Target: Toxin, from Gammaproteobacteria (the sequence may be one domain of the full protein). Residues in both chains are numbered sequentially.

Target sequence: MNDKSVRKHIKVTAKARNDLLEIGNFTESKWGRSQRNHYLKQMDEAFNLIGDSPKIGKDRSHVLAGYRSFQQGSHVIYYRESETIEIIRVLHERMDVERHIQKA

Starting nanobody sequence: QVQLVESGGGLVQAGGSLRLSCAASGATDGLFSMTWFRQAPGKEREFVAAVSLLSGTATYLPSVKGRFTISRDNAKNTVYLQMSSLKPEDTAVYYCGGSTGSGTTRPEDVDYWGQGTQVTVSS

Computed backbone of the complex, before any changes:
């Protein structure tokens, strides 16, 4: 039985927040508000999972030092762990991660 | 650089209702969640309800679930706490909190605080 561990606090950068707003707008325009709300709720749940288990994401230090990634649906959550978890970007799985993260 | 202003507190009879408002202004583009806390005299600040500014998902203190509803008006950058079936033990100063983080239920994770609004429930 797993202990209920203290979840690391999740901080969301301005760029990641904008990424999520764009994802929500696109999802709503394509599949409607119900699907948008469902998908964004899954994103909130993924952030909570990352806060519970920061090492669950794939190590991406070869791209940028200290970064990890976690797939959620058609998007990849890029984050960095320190005292907190910082959500850096949420990018579509086919995007060039090196260009978009370095622009952050 | 976010200012939070609570309103709607007051004196109400047990069993009554109040609606608290929290208006956010300033650099609000960084906010990811908004939360209500309360503090009774001699007690620590206690989580009451939170809403995700991403998905709209709400979380509640178990003792208020079913009596309180948190909601958001996206157009006005305002979060509400609708309180019904109020009890004397709900008497407290109610604080609005804003966070740039997800899942904020602890006071130490709040980035911005309002000044609070007094709610007094008489028997």
């Amino acid at each position: 039985m797993n202990d209920k561990s203290v979840r690391k606090h999740i901080k969301v950068t301005a760029k990641a927040r904008n990424d999520l707003l764009e994802i929500g707008n696109f999802t709503e325009s394509k599949w409607g508000r119900s699907q948008r709300n469902h998908y964004l709720k899954q994103m909130d749940e993924a952030f909570n999972l990352i806060g519970d288990s920061p090492k669950i994401g794939k190590d991406r230090s070869h791209v940028l030092a200290g970064y990890r990634s976690f797939q959620q649906g058609s998007h990849v959550i890029y984050y960095r762990e320190s005292e907190t978890i910082e959500i850096i970007r949420v990018l579509h799985e086919r995007m060039d991660v090196e260009r978009h993260i370095q622009k952050a | 650089q976010v200012q939070l202003v609570e309103s709607g507190g007051g004196l109400v009879q047990a069993g009554g209702s109040l609606r608290l408002s929290c208006a956010a202004s300033g650099a609000t583009d960084g906010l990811f969640s908004m939360t209500w806390f309360r503090q009774a005299p001699g007690k620590e600040r206690e989580f009451v309800a939170a809403v995700s500014l991403l998905s709209g998902t709400a979380t509640y203190l178990p003792s208020v679930k079913g009596r309180f509803t948190i909601s958001r008006d996206n157009a006005k950058n305002t979060v509400y706490l609708q309180m019904s079936s109020l009890k004397p033990e709900d008497t407290a100063v109610y604080y609005c909190g804003g966070s740039t983080g997800s899942g904020t239920t602890r006071p130490e994770d709040v980035d911005y605080w309002g000044q609070g609004t007094q709610v007094t429930v008489s028997s």

All structures and binding outcomes reported here were computed, and none has been tested by experiment.

Variant 1: Gly30Ser and Gly101Ser

The starting design served as the first parent, and Gly30Ser in CDR1 was combined with Gly101Ser in CDR3. Predicted affinity decreased, so the parent was kept. Gly30 had only grazed the target's Arg17, and Ser30 did no more. Gly101 had lain lightly against target His9, Ile10 and Lys11; Ser101 packed against His9 and hydrogen-bonded to it, as did the binder's Asp109. These added polar contacts do not explain the decline, and the pair of mutations leaves its source open.

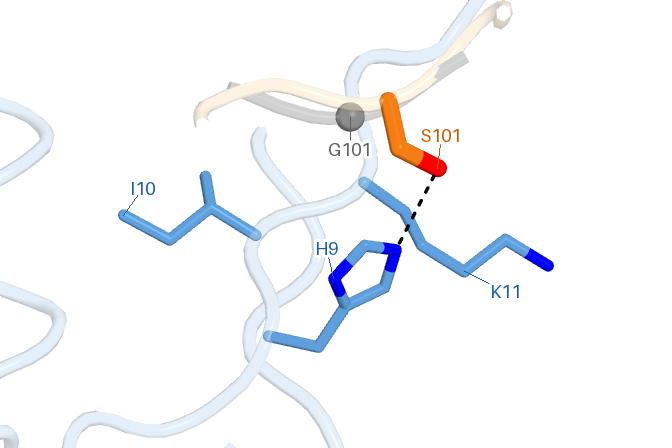
Close-up of Gly101Ser, with the old side chain in gray, the new one in orange and target residues His9, Ile10 and Lys11 in blue. Here and below, any dashes link polar atoms that lie close in one sampled model; the text goes by what most predictions agree on, which may be fewer bonds.

Variant 2: Ser52Asn

Ser52Asn in CDR2 was made alone on the starting design. The predicted effect was neutral, and the parent stayed in place. Ser52 had hydrogen-bonded to the target's Asp44, and Asn52 did the same, as might be expected when one uncharged polar side chain replaces another. Around it, the binder's Asp111 formed a salt bridge with target Lys11, and the backbone of Leu54 hydrogen-bonded to target Arg36. Against that, Leu54 lost its packing on target Leu40, and the binder's Arg72 came close to Arg36, which carries the same charge. These gains and losses may have offset each other.

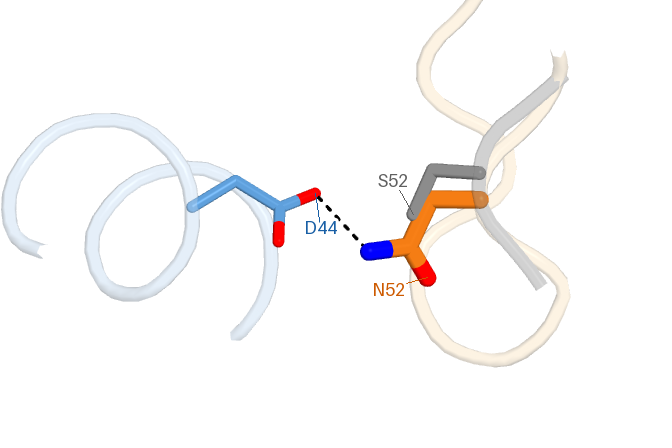
Close-up of Ser52Asn beside target residue Asp44.

Variant 3: Gly30Ser and Phe32Tyr

Two CDR1 mutations, Gly30Ser and Phe32Tyr, were introduced together into the starting design. The variant outperformed the parent in silico and became the new parent. Phe32 had packed against target Val12, Leu20 and Phe47. Tyr32 kept the contacts with Val12 and Leu20, and exchanged Phe47 for Asp44, to which it also hydrogen-bonded. Tyrosine plausibly suited this mixed patch because it retains the aromatic ring while adding a polar hydroxyl. Ser30 made no steady contact with the target, but its share of the gain was not isolated. In CDR2, Leu54 moved from Leu40 to Leu21 and gained a backbone hydrogen bond to Arg36, while Thr57 packed on target Lys41.

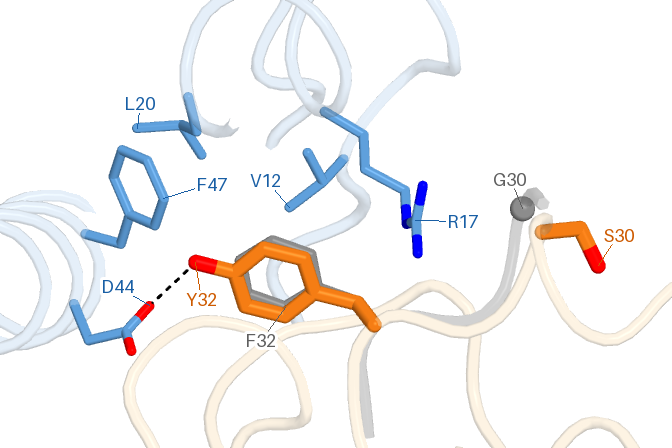
Close-up of Phe32Tyr and Gly30Ser, with target residues Val12, Arg17, Leu20, Asp44 and Phe47.

Variant 4: Tyr32Lys and Ser102Met

Tyr32Lys in CDR1 was paired with Ser102Met in CDR3. This variant was a much poorer predicted binder, and the parent was retained. Tyr32 had packed on Val12, Leu20 and Asp44 of the target and hydrogen-bonded to Asp44; Ser102 had packed on target Ile10 and paired with it backbone to backbone. Neither replacement could be placed reliably in the model, so their new contacts are unknown. Losing the aromatic ring at position 32 may have contributed, but this pair cannot divide the blame.

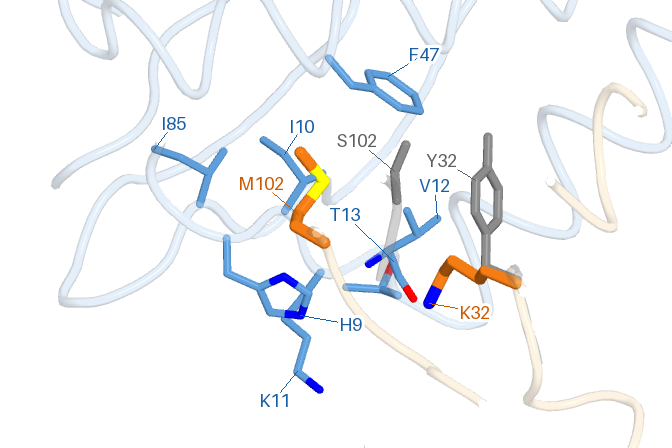
Close-up of Tyr32Lys and Ser102Met laid onto the parent's pose, near target residues His9, Ile10, Lys11, Val12, Thr13, Phe47 and Ile85.

Variant 5: Tyr32Trp

Tyr32Trp was tested by itself. Predicted affinity fell sharply, and the parent went forward unchanged. Trp32 still packed against target Val12 and Leu20, and it added Arg17 and Phe47. What disappeared was Tyr32's contact and hydrogen bond with Asp44. Leu54 also returned to Leu40, giving up Leu21 and its backbone bond to Arg36, and Thr57 left Lys41. The result suggests that a large aromatic surface could not make up for the lost polar contact.

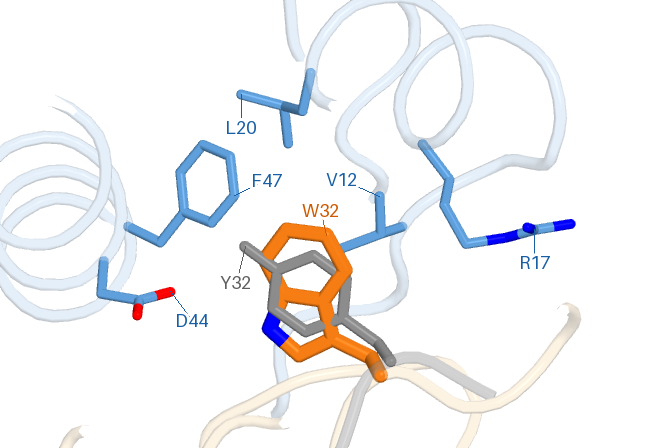
Close-up of Tyr32Trp, with target residues Val12, Arg17, Leu20, Asp44 and Phe47.

Variant 6: Gly101Trp and Ser102Met

Two neighboring CDR3 residues were changed in Gly101Trp and Ser102Met. The variant strongly underperformed the parent in silico and was not adopted. Gly101 had made light contact with target His9, Ile10, Lys11 and Val12, while Ser102 had packed on Ile10 and formed a backbone pair with it. The model did not settle on a dependable position for either new side chain. Tryptophan is far larger than glycine, so crowding is a possible cause, although the effects of the two mutations remain entangled.

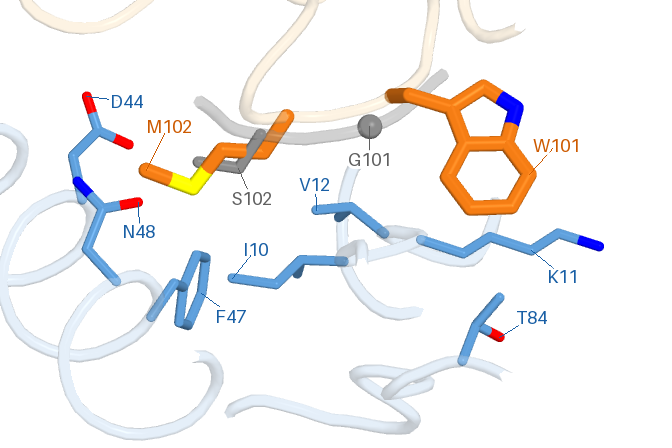
Close-up of Ser102Met and Gly101Trp, with target residues Ile10, Lys11, Val12, Asp44, Phe47, Asn48 and Thr84.

Variant 7: Arg106Trp

Arg106Trp replaced a charged CDR3 side chain with a bulky aromatic one. It was expected to be a far weaker binder, and the parent remained. Arg106 had only brushed against target Val6 and His9, and Trp106 had no trustworthy placement. So large a predicted loss is not explained by such slight contacts; the change in charge and shape may have mattered in some way the contacts do not show.

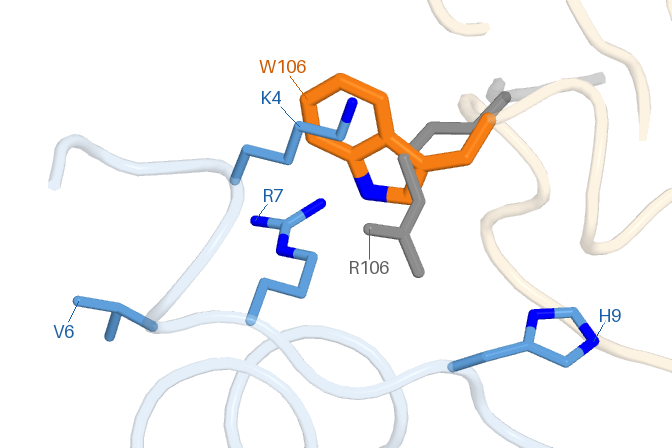
Close-up of Arg106Trp, with target residues Lys4, Val6, Arg7 and His9.

Variant 8: Tyr32Lys

Tyr32Lys was now made without a partner. The predicted effect was strongly negative, and the parent was carried on. Tyr32's packing on target Val12, Leu20 and Asp44 and its hydrogen bond to Asp44 were replaced by a lysine whose position was uncertain. This single mutation was therefore enough for a large predicted loss. Lysine's charge is opposite to that of Asp44, but it lacks an aromatic ring to cover the nonpolar Val12 and Leu20, which may be why it was a poor substitute.

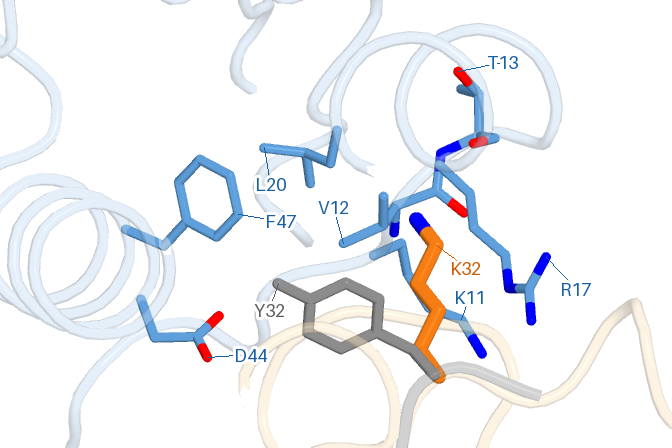
Close-up of Tyr32Lys laid onto the parent's pose, near target residues Lys11, Val12, Thr13, Arg17, Leu20, Asp44 and Phe47.

Variant 9: Asp109Tyr

Asp109Tyr placed an aromatic residue late in CDR3. Predicted affinity increased, and the variant became the parent. Asp109 had packed on target His9; Tyr109 packed on both His9 and Thr84. Tyrosine's larger, partly nonpolar surface probably fitted this area better than a small charged side chain. Elsewhere, the side chain of Arg106 hydrogen-bonded to the backbone of target Arg7, while Thr100 lost a hydrogen bond to target Lys11.

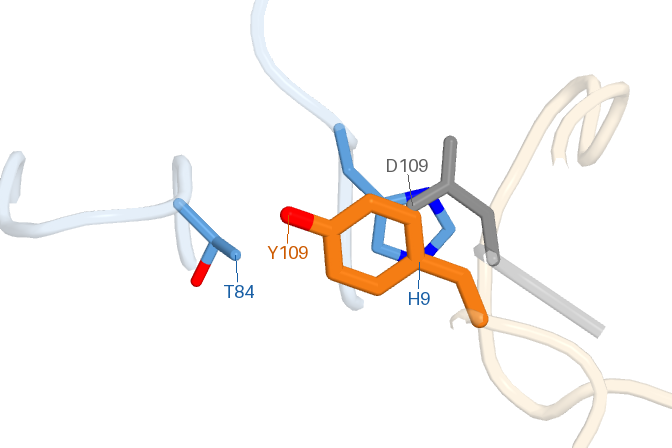
Close-up of Asp109Tyr beside target residues His9 and Thr84.

Variant 10: Ser55Ile

Ser55Ile exchanged a small polar CDR2 residue for a nonpolar one. The variant was a much poorer predicted binder, leaving the parent in place. Ser55 had packed on target Leu40 and hydrogen-bonded to Asp44. Ile55 touched both residues but, with no polar group in its side chain, could not keep the hydrogen bond. Ser52 also lost its bond to Asp44, and Arg106 its bond to the Arg7 backbone. Weaker polar contact around Asp44 is a likely part of the explanation.

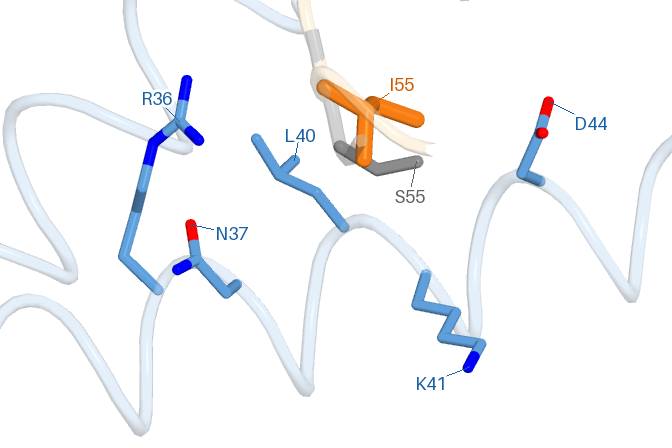
Close-up of Ser55Ile, with target residues Arg36, Asn37, Leu40, Lys41 and Asp44.

Variant 11: Leu31Ala

Leu31Ala shortened a nonpolar side chain in CDR1. Predicted affinity was essentially unchanged, and the parent was kept. Leu31 had met the target through a backbone hydrogen bond to Arg17, and Ala31 preserved it. Because that bond does not involve the side chain, trimming the residue plausibly cost little.

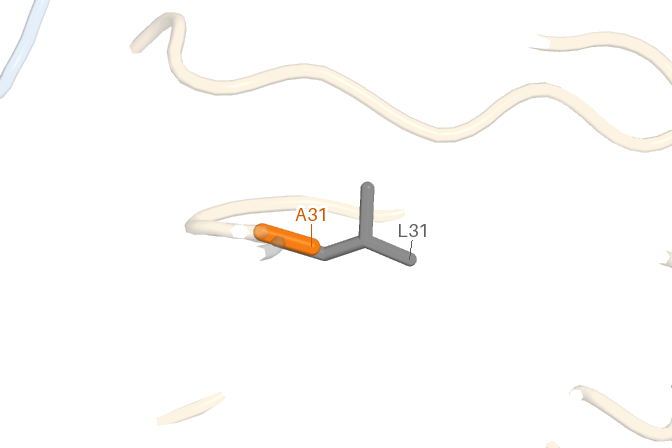
Close-up of Leu31Ala, where no target residue lies close enough to be drawn.

Variant 12: Thr100Trp

Thr100Trp introduced a large aromatic residue into CDR3. It was expected to be a weaker binder, so the parent continued. Thr100 had paired backbone to backbone with target Val12, and Trp100 held the same pairing. The contacts therefore do not account for the loss, though tryptophan's much greater bulk may have been poorly accommodated.

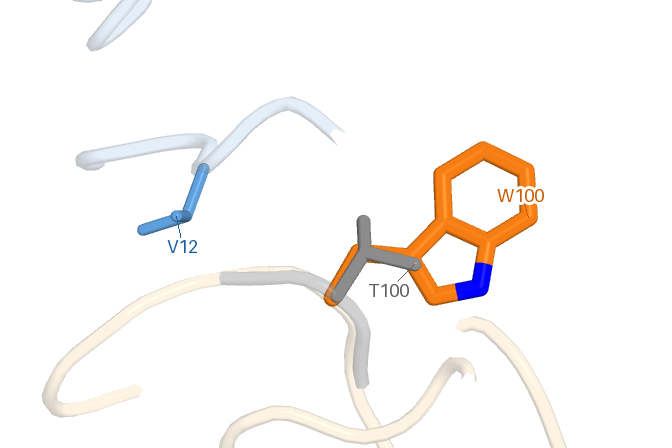
Close-up of Thr100Trp beside target residue Val12.

Variant 13: Tyr32Leu and Ser55Thr

Tyr32Leu in CDR1 and Ser55Thr in CDR2 were combined. The variant fell far below the parent in predicted affinity and was set aside. Tyr32 had supplied packing on target Val12, Leu20 and Asp44 and a hydrogen bond to Asp44; Ser55 had packed on Leu40 and also bonded to Asp44. Neither new residue was confidently positioned. Leucine is nonpolar and cannot replace tyrosine's hydroxyl, a plausible handicap, but the separate contributions could not be read from this pair.

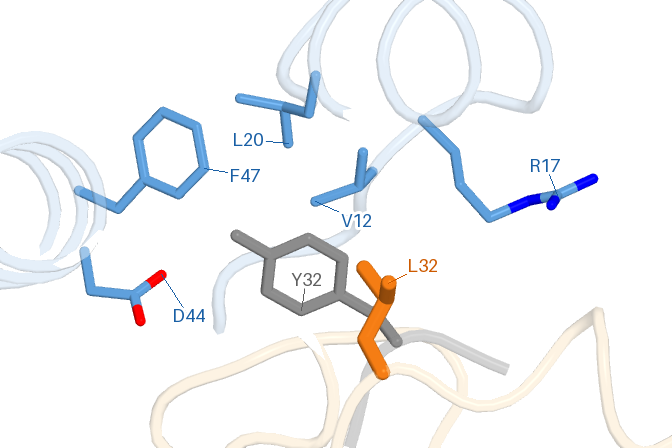
Close-up of Tyr32Leu, with target residues Val12, Arg17, Leu20, Asp44 and Phe47.

Variant 14: Leu31Val and Ser102Thr

Leu31Val was joined with Ser102Thr. In silico the variant underperformed the parent, which was retained. Val31 kept the backbone hydrogen bond to target Arg17. Thr102 kept both the backbone pairing with Ile10 and the packing on it, and reached Phe47 as well. Asp111 also gained a salt bridge with target Lys11. However, Thr104 no longer packed on His9, and Arg106 lost its bond to the Arg7 backbone. Those losses may have outweighed the gains, but neither mutation can be held responsible alone.

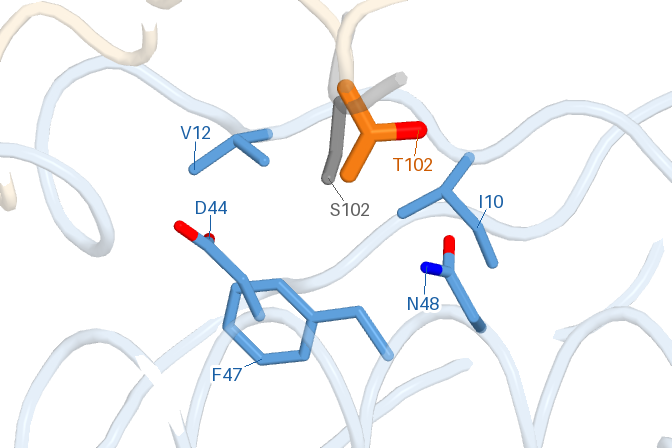
Close-up of Ser102Thr, with target residues Ile10, Val12, Asp44, Phe47 and Asn48.

Variant 15: Ser52Asn

Ser52Asn was made again, this time on the parent carrying Ser30, Tyr32 and Tyr109. The predicted effect was positive, and the variant became the parent. Asn52 maintained the hydrogen bond to target Asp44. Thr100 gained a hydrogen bond to Lys11, and Asp111 formed a salt bridge with the same residue, while Ser55 lost its bond to Asp44 and Ser102 its packing on Ile10. The added polar and charged contacts at Lys11 may have helped. The salt bridge alone is not a sufficient explanation, since it also appeared when this mutation had no clear effect on the starting design.

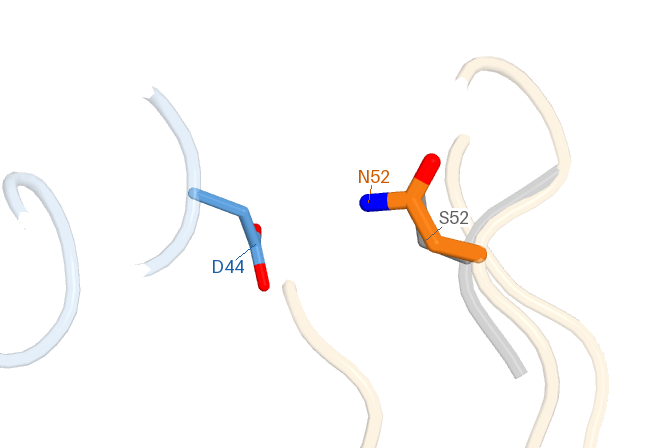
Close-up of Ser52Asn in the later parent, beside target residue Asp44.

Variant 16: Ser55Thr

Ser55Thr was examined on its own. Predicted affinity decreased, and the parent was not replaced. Ser55 had packed on target Leu40, as did Thr55. Around it, Tyr32 lost contact with Leu20, Thr57 with Lys41, and Thr104 with His9. Threonine remains polar but is bulkier than serine, so a small disturbance of the surrounding fit is possible.

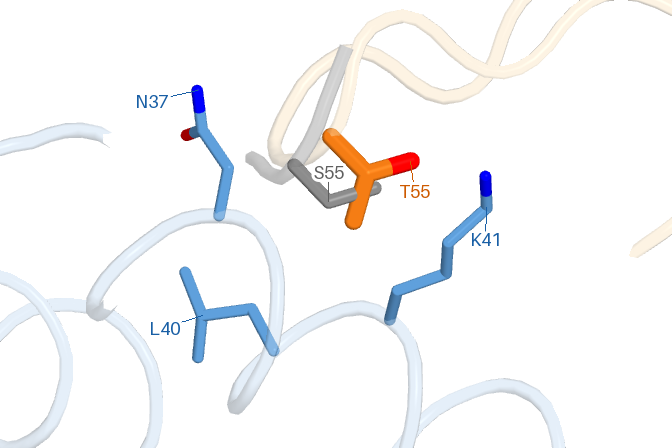
Close-up of Ser55Thr, with target residues Asn37, Leu40 and Lys41.

Final design

The best predicted binder was the variant with Gly30Ser, Phe32Tyr, Ser52Asn and Asp109Tyr. Its predicted affinity was far above that of the starting design.

Final nanobody sequence: QVQLVESGGGLVQAGGSLRLSCAASGATDSLYSMTWFRQAPGKEREFVAAVNLLSGTATYLPSVKGRFTISRDNAKNTVYLQMSSLKPEDTAVYYCGGSTGSGTTRPEYVDYWGQGTQVTVSS

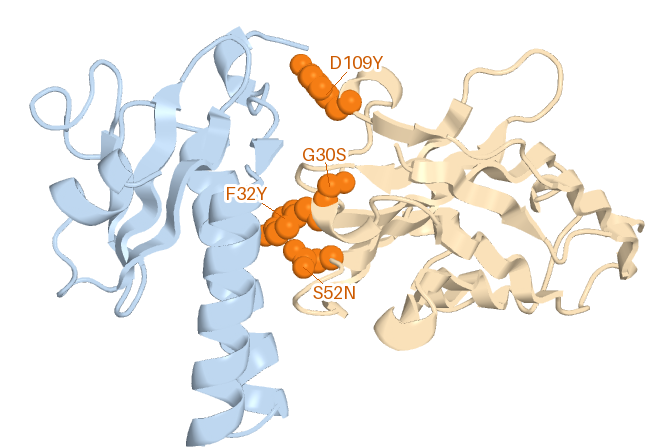
The whole final complex, with the target in pale blue, the binder in pale orange and the side chains that differ from the start as orange spheres.

What this target favored in a binder

The predictions favored a CDR1 residue at position 32 that is both aromatic and polar, facing the toxin's Val12, Leu20 and Asp44. Tyrosine met that need. Tryptophan and lysine each brought large predicted losses alone, and leucine did so alongside another mutation. The benefit of tyrosine over phenylalanine was seen only together with Gly30Ser, so it remains likely rather than isolated.

In CDR2, position 52 suited a polar side chain that hydrogen-bonds to Asp44, with asparagine favored over serine only in the later background. Position 55 called for a small polar residue against Leu40: serine was better than threonine and much better than isoleucine.

In CDR3, tyrosine at position 109 was favored for its contact with His9. Bulk was unwelcome at position 100, and Arg106 was best left in place, though the contacts explain neither result well. Changes at 101 and 102 always came with partners and never helped, which makes caution there sensible but unproven. At position 31 the backbone bond to Arg17 appeared to matter more than the side chain, since alanine was tolerated.